Student: The target is a bacterial 3-hydroxyacyl-[acyl-carrier-protein] dehydratase: MTDNSFNPYASLPLQLDDIKKLLPHREPFLFVDVIEQLTEEYVSGYRDIREDEYFFKGHFPGNPVMPGVLMVEALAQTLGVMVLSTATHRGKIGFFASIDKVKFRGIVRPGSRIHLEAKKVKERKSFFSGTGKVTVDGKVVCEAELMLATM

The starting design is a 92-residue minibinder: SMYGDVFNAFNDDASEEVQLAGIRAIARVLYERRGMTEEEAYDAIVQLAKNFLDFFLPDSEEGEKIKKRRLKKLKKIIKKGVKQFYEEVKNQ

Predicted starting complex, target first:
């Protein structure tokens, strides 16, 4: 599944081709463009929300707004990069175990850059919990608590 | 892959029906992404259940007793859910 000789901690910023070495996600369901910071406890990056994104066709005609659930998915993928970058979890399948305390604080329109960050809260064996935050122009638009598992 | 709902599979506050659905979803991912056999999927999901219990329960003597009791119940449900998924695959 992945190139275990690839060292994401030494390859920052991670570009899309690097992210694809860690995550199985592909277009149209890949919501991280670049990873700018990456440690075992913290990850940050961004995704440019294009005007031609498929989800704007239906959400909503004449009034395009990024669906909140896709902001959560972007956070999950971002946390997934952090988890799957460690030697213990590299090459494993990640599962979205739970999401809690989701707050949507603003809208995201076409042409926005969403900044994505996640922090590890607890890790034990194949389970991770963390917090995630999405910002646009310095304002928080989404935050959540996330739990992932690997197999 | 971010598919599946691991929490519902192993949460004993959920109905058996909800737990079975979660287990089948995990088994589907293992089958589709790794080509696992029924036996391999069972073993992998049991290990995931063990790790889930270790994450939420303490390592104390009391905690270990609770983990053992819950894992015994979970193995039965996991076996049933994995079997259900692989019967679906055979019948398609």
């Amino acid at each position: 599944m992945t190139d275990n000789s690839f060292n994401p901690y030494a390859s920052l910023p991670l570009q899309l081709d690097d992210i694809k070495k860690l995550l199985p996600h592909r277009e149209p369901f890949l919501f991280v463009d670049v990873i700018e910071q990456l440690t075992e406890e913290y990850v940050s990056g961004y995704r440019d929300i294009r005007e031609d994104e498929y989800f704007f066709k239906g959400h909503f005609p004449g009034n395009p707004v990024m669906p909140g659930v896709l902001m959560v998915e972007a956070l999950a993928q971002t946390l997934g990069v952090m988890v799957l970058s460690t030697a213990t979890h590299r090459g494993k399948i990640g599962f979205f175990a739970s999401i809690d305390k989701v707050k949507f604080r603003g809208i995201v329109r076409p042409g926005s850059r969403i900044h994505l960050e996640a922090k590890k809260v607890k890790e034990r064996k194949s389970f991770f919990s963390g917090t995630g935050k999405v910002t646009v122009d310095g304002k928080v638009v989404c935050e959540a608590e996330l739990m992932l598992a690997t197999m | 892959s971010m598919y599946g709902d691991v929490f519902n599979a192993f949460n004993d506050d959920a109905s058996e029906e909800v737990q079975l659905a979660g287990i089948r979803a995990i088994a589907r991912v293992l089958y589709e992404r790794r080509g696992m056999t029924e036996e391999e999927a069972y073993d992998a999901i049991v290990q995931l259940a063990k790790n889930f219990l270790d994450f939420f329960l303490p390592d104390s003597e009391e905690g270990e007793k609770i983990k053992k009791r819950r894992l015994k119940k979970l193995k039965k449900i996991i076996k049933k859910g994995v079997k259900q998924f692989y019967e679906e695959v055979k019948n398609q």

How does it sit?

Tutor: All structures and binding changes here are a model's predictions, not observations. The binder's helices lie across a largely hydrophobic patch of target strands. Binder V6, I26, V29 and L30 cover the area around target F95 and M151, while L48, N51, F52 and F55 surround target F127. At the edges, binder R33 rests on target P24, and binder D54 and D59 form salt bridges with target K125 and R124, respectively.

Student: Is the M2R, F52Y variant predicted to bind less well than the starting design?

Tutor: No, comparable binding is predicted, so the starting design stays. Binder loop position 2 only grazes the target either way. In helix 3, tyrosine keeps an aromatic ring against target F127, which probably explains why it is tolerated.

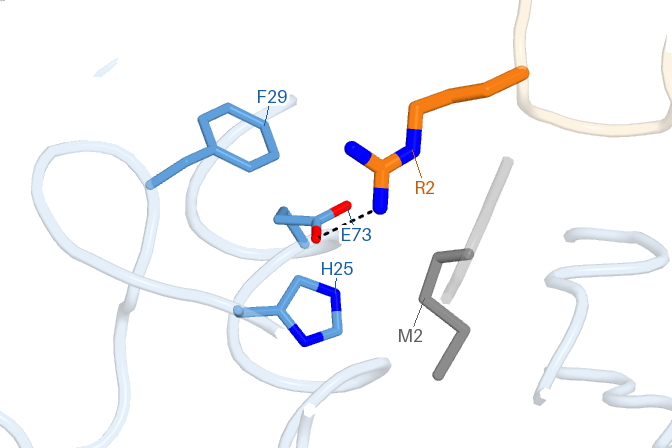
M2R near target H25, F29 and E73, with the old side chain gray (overlaid on the new pose), the new one orange and target residues blue. These views use one predicted model apiece and draw its polar contacts as dashes; the text follows the consensus of the predictions, so the two can differ.

Student: Is the combination Y3K, D5S, R34Q and A44L bad news?

Tutor: Yes, predicted binding falls. Binder Q34 loses arginine's hydrogen bond to the backbone of target G91. The pose shifts, drawing binder V6 and I26 off target F95. Binder S5 gains a hydrogen bond to target A97 and L44 leans on target M151, but these apparently cannot compensate.

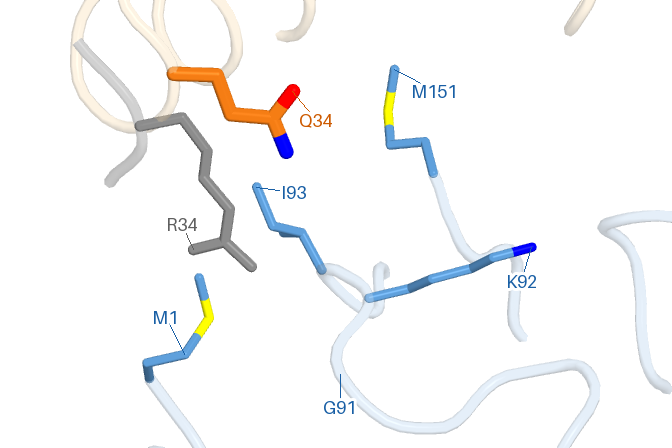
R34Q with target G91, K92, I93 and M151.

Student: Do I26Y and F56I hurt or help?

Tutor: They hurt, in the prediction. Binder Y26 still covers target F95 and M151, but the shorter I56 no longer reaches target M147, and binder V6 loses target F95. Either substitution could be disturbing the hydrophobic fit.

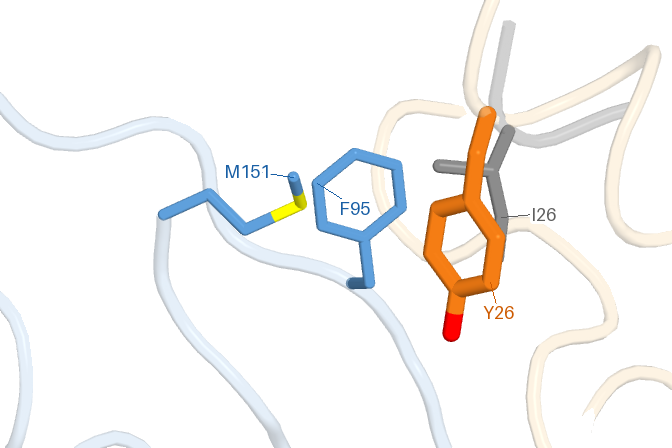
I26Y with target F95 and M151.

Student: Should R33P with F55Y be avoided?

Tutor: Yes, modelled binding drops. Binder Y55 keeps phenylalanine's contacts and adds a hydrogen bond to target S129, whereas P33 loses target P24. Proline also tends to disrupt helices, making it the likelier culprit, although the pair cannot prove that.

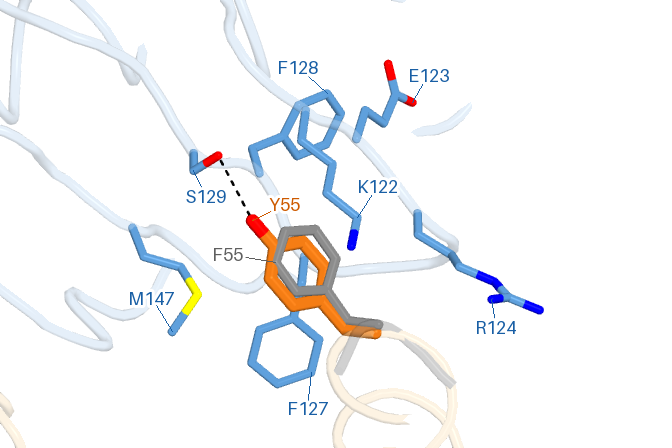
F55Y with target K122, R124, F127, S129 and M147.

Student: Is predicted binding diminished in the I26F, F55R variant?

Tutor: Yes, greatly, by prediction, and the binder has no reliable placement from which to read contacts. Arginine would bring a positive charge beside target K122 and R124, where a ring previously fitted. Binder F26 might also crowd target F95 and M151.

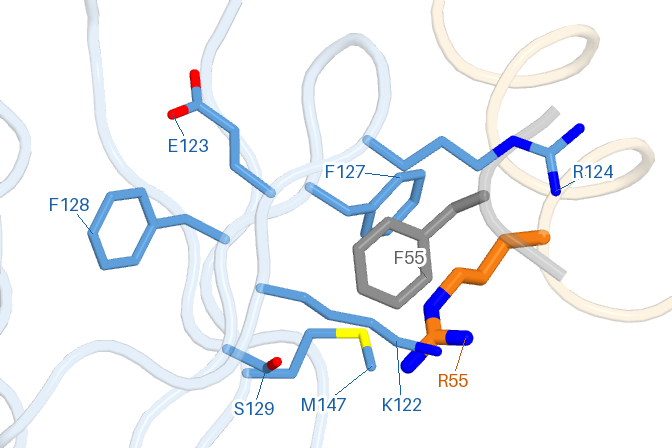
F55R with target K122, R124, F127 and M147.

Student: Are A44K, D54T, F55L and F56Y expected to weaken binding?

Tutor: Yes, much weaker binding is predicted, again without a trustworthy pose. These helix 3 substitutions remove the acid that pairs with target K125, alter both rings touching target M147, and put a charge near target M151. Their shares cannot be separated.

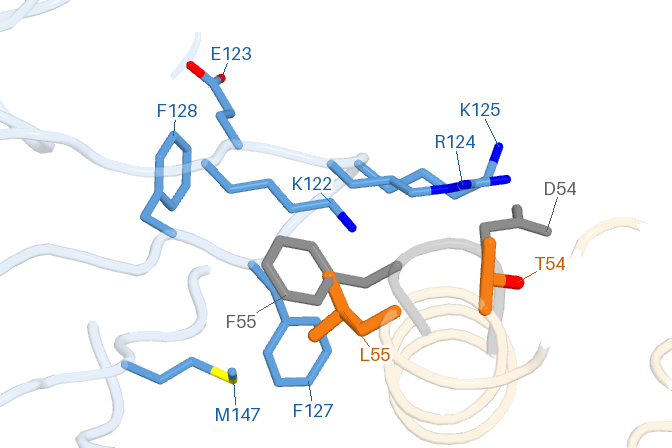
F55L and D54T with target K122, R124, K125 and F127.

Student: Are L48F and N51D bad news?

Tutor: Neither good nor bad, as modelled, and they are not kept. Binder F48 extends beyond target F127 and M151 to F95, S126 and A149, while D51 retains asparagine's hydrogen bond to target S126. Broader contact does not guarantee a better prediction.

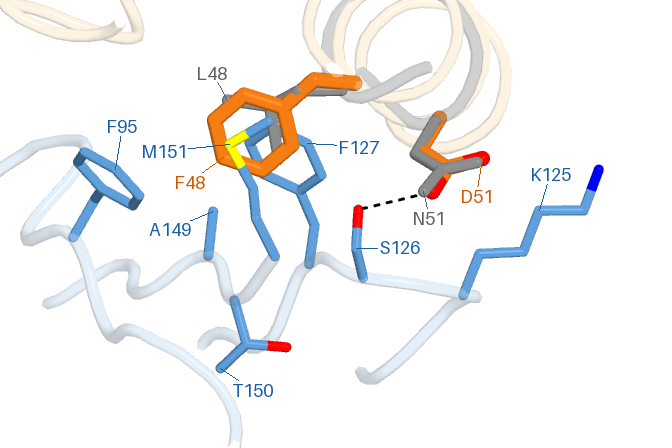
L48F and N51D with target F95, S126, F127, A149 and M151.

Student: Do R33D and A44L hurt or help?

Tutor: They are predicted to hurt. The short aspartate in helix 2 loses target P24 and only brushes target I93. Binder L44 presses against target M151, which alanine hardly reaches. Lost reach at 33 or extra bulk at 44 could be responsible.

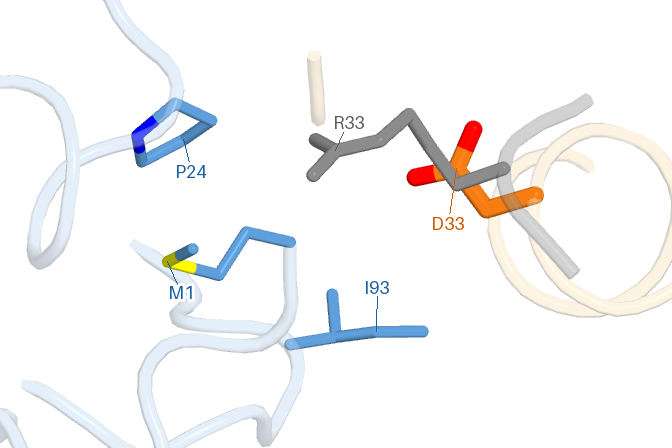
R33D with target P24 and I93.

Student: Should L30V with N51D be avoided?

Tutor: No, it boosts predicted binding and becomes the best design so far. The smaller binder V30 still touches target M151. Binder D51 now bonds to the backbone of target S126 as well as its side chain, and an acid plausibly suits neighboring target K125. Since N51D with L48F is neutral, I cannot credit it alone.

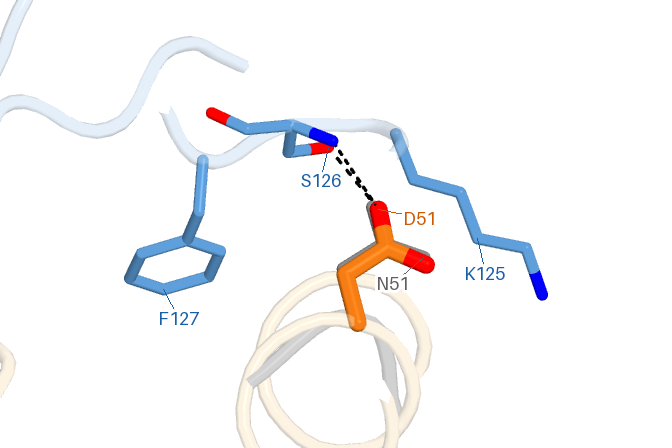
N51D with target K125, S126 and F127.

Student: Is predicted binding diminished when F7D and V29T are added?

Tutor: No, computed binding is enhanced, and both carry forward. Position 7 in helix 1 skims target A97 before and after, and threonine, shaped much like valine, keeps target I93 and F95. The contacts don't explain the gain, though replacing a little-used hydrophobic ring with a polar group may help.

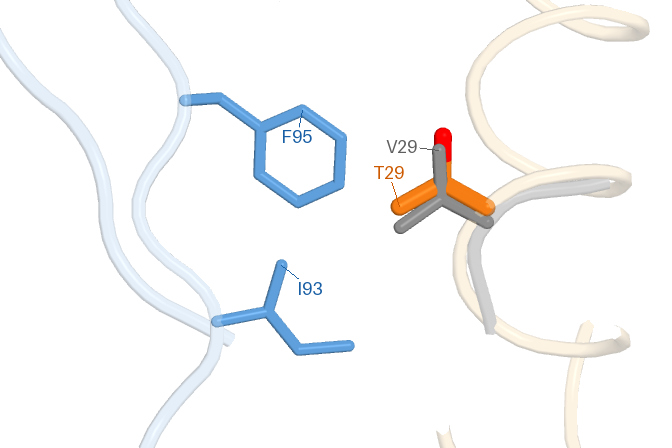
V29T with target I93 and F95.

Student: Is the M2R, D13K, A14Y, F52Y variant expected to bind less well than the best design so far?

Tutor: No, better binding is predicted, making this the best design so far. Binder Y52 stays on target F127, R2 still grazes target F96, and loop positions 13 and 14 make no lasting target contact. Elsewhere, binder D7 gains a backbone hydrogen bond with target A97. M2R and F52Y are neutral in the starting design, so the benefit may arise indirectly from the loop substitutions or depend on the new background.

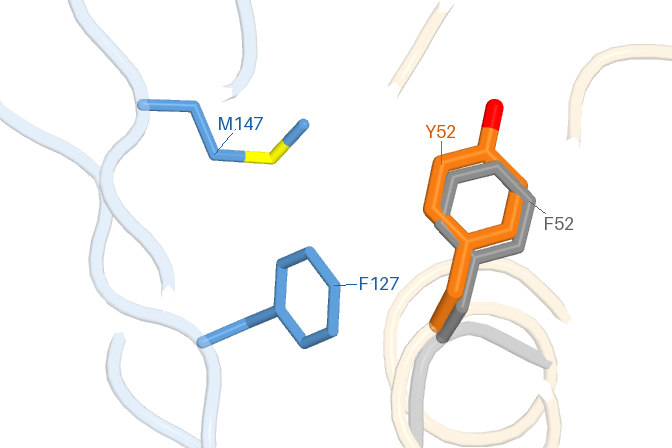
F52Y with target F127 and M147.

Student: Is the set D7V, V30W, A44V and F55M bad news?

Tutor: Yes, very bad news for predicted binding. Binder M55 loses target E123 and M147, V7 loses the backbone bond to target A97, and R33 leaves target P24. Binder W30 and V44 both put more bulk against target M151, possibly crowding it.

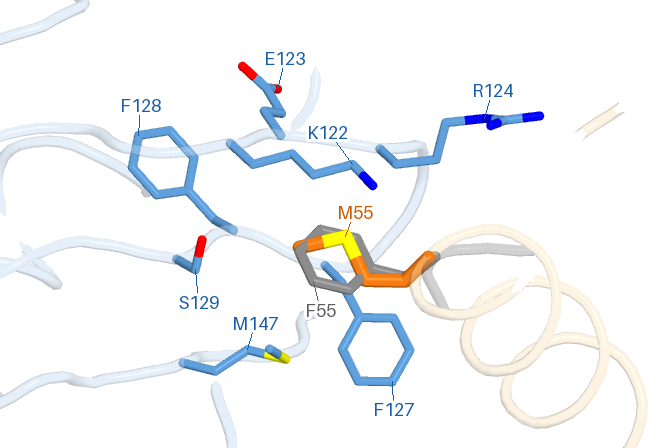
F55M with target K122, E123, R124, F127 and M147.

Student: Do Y52M and D54Q hurt or help?

Tutor: They hurt, according to the model. Neutral Q54 keeps its backbone bond to target R124 but gives up the salt bridge with target K125. Binder M52 still meets target F127, though without a ring, and binder D7 loses its bond to target A97. Both charge pairing and aromatic packing may matter.

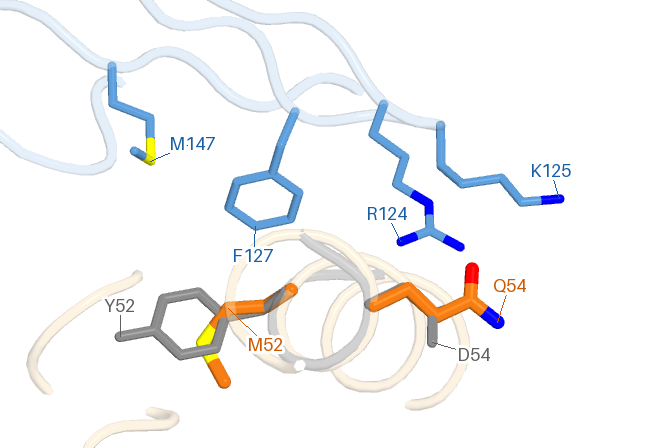
D54Q and Y52M with target R124, K125, F127 and M147.

Student: Should R2E, Y3A, F55I and F56G be avoided?

Tutor: As a set, yes: predicted binding drops sharply. In the best design so far, binder Y3 hydrogen-bonds to target V69 and E73 and nestles against target V72 and F96. Alanine loses all of that. Binder I55 loses target K122 and E123, and G56 loses target M147. Removing these rings probably loosens two separate parts of the interface.

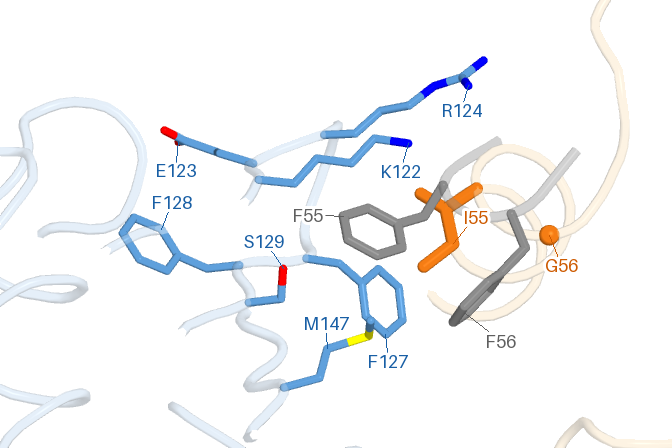
F55I and F56G with target K122, R124, F127 and M147.

Student: Is predicted binding diminished in the R2Q, R33K variant?

Tutor: No, it is about the same in the prediction, so neither is adopted. Binder Q2 brushes target F96 just as arginine does. Binder K33 keeps target I93 but loses P24, suggesting that this contact is dispensable when a long, positive side chain remains.

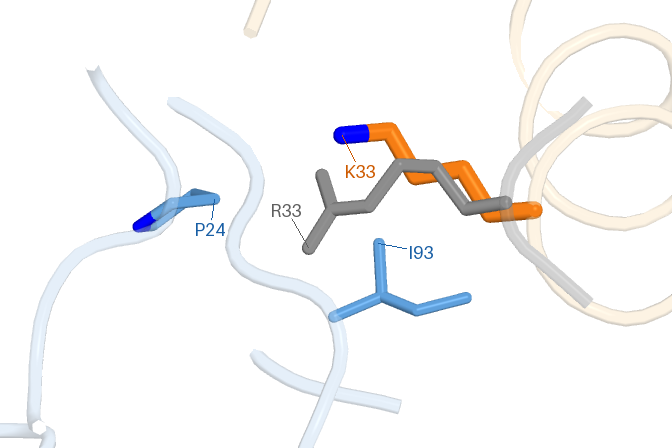
R33K with target P24 and I93.

Student: Is the A44V, Y52V variant expected to bind less well?

Tutor: Yes, far weaker binding is predicted, and no dependable pose emerges. Valine at 52 removes the ring lying against target F127, while valine at 44 adds bulk near target M151. Two branched residues that favor strands may also unsettle helix 3.

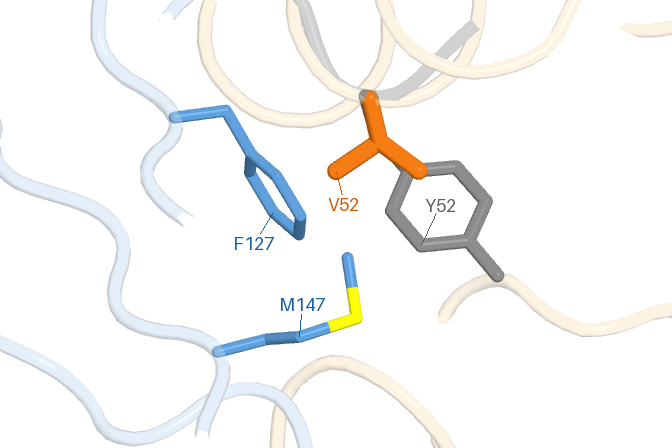
Y52V with target F127 and M147.

Student: Are R2M, D7S, R33K and L48I bad news?

Tutor: Yes, predicted binding falls a long way. Binder M2 moves to target H25 and L148, S7 keeps its bond to target A97 but loses S98, and binder F55 loses target E123. Binder K33 again lacks target P24, while I48 retains target F127 and M151. These modest changes don't account well for so large a drop.

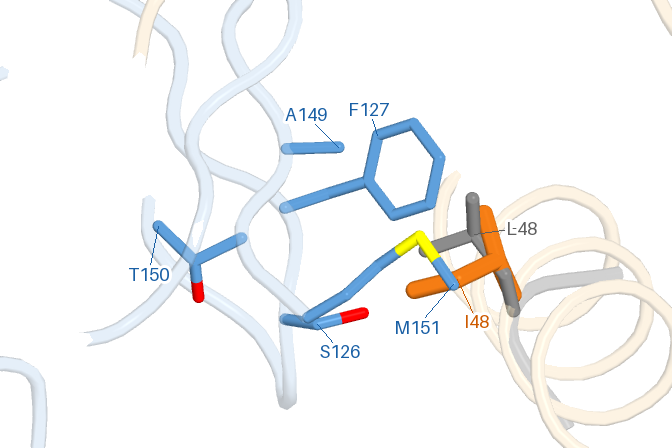
L48I with target S126, F127, A149 and M151.

Student: Which design is best overall?

Tutor: The one combining L30V, N51D, F7D, V29T, M2R, D13K, A14Y and F52Y. It has a confidently modelled interface and is predicted to bind far better than the starting design.

Its sequence is: SRYGDVDNAFNDKYSEEVQLAGIRAIARTVYERRGMTEEEAYDAIVQLAKDYLDFFLPDSEEGEKIKKRRLKKLKKIIKKGVKQFYEEVKNQ

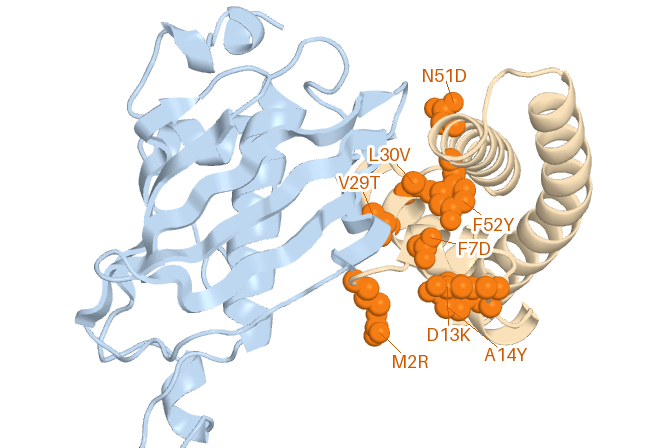
The final complex, with the target pale blue, the binder pale orange and side chains that differ from the start as orange spheres.

Student: What does this target want from a binder?

Tutor: The predictions favor a hydrophobic center with polar edges, though the substitutions come in groups, so individual preferences are inferences. Binder Y52 and F55 supply rings against target F127, supported by L48, while F56 covers target M147. Binder V6, I26, T29 and V30 provide compact side chains around target F95 and M151.

At one edge, the predictions favor acids at binder 51, 54 and 59, facing target R124, K125 and S126. Elsewhere, they favor a long, positive residue at 33 and arginine at 34, near target I93 and G91. Binder Y3 reaches target E73, while G4 and D7 make backbone hydrogen bonds to target F96 and A97.

They argue against enlarging binder A44 or I26, removing the ring at 52, or replacing Y3, D54, F55 or F56. Every variant containing such a change is predicted to bind less well, even when it gains new contacts.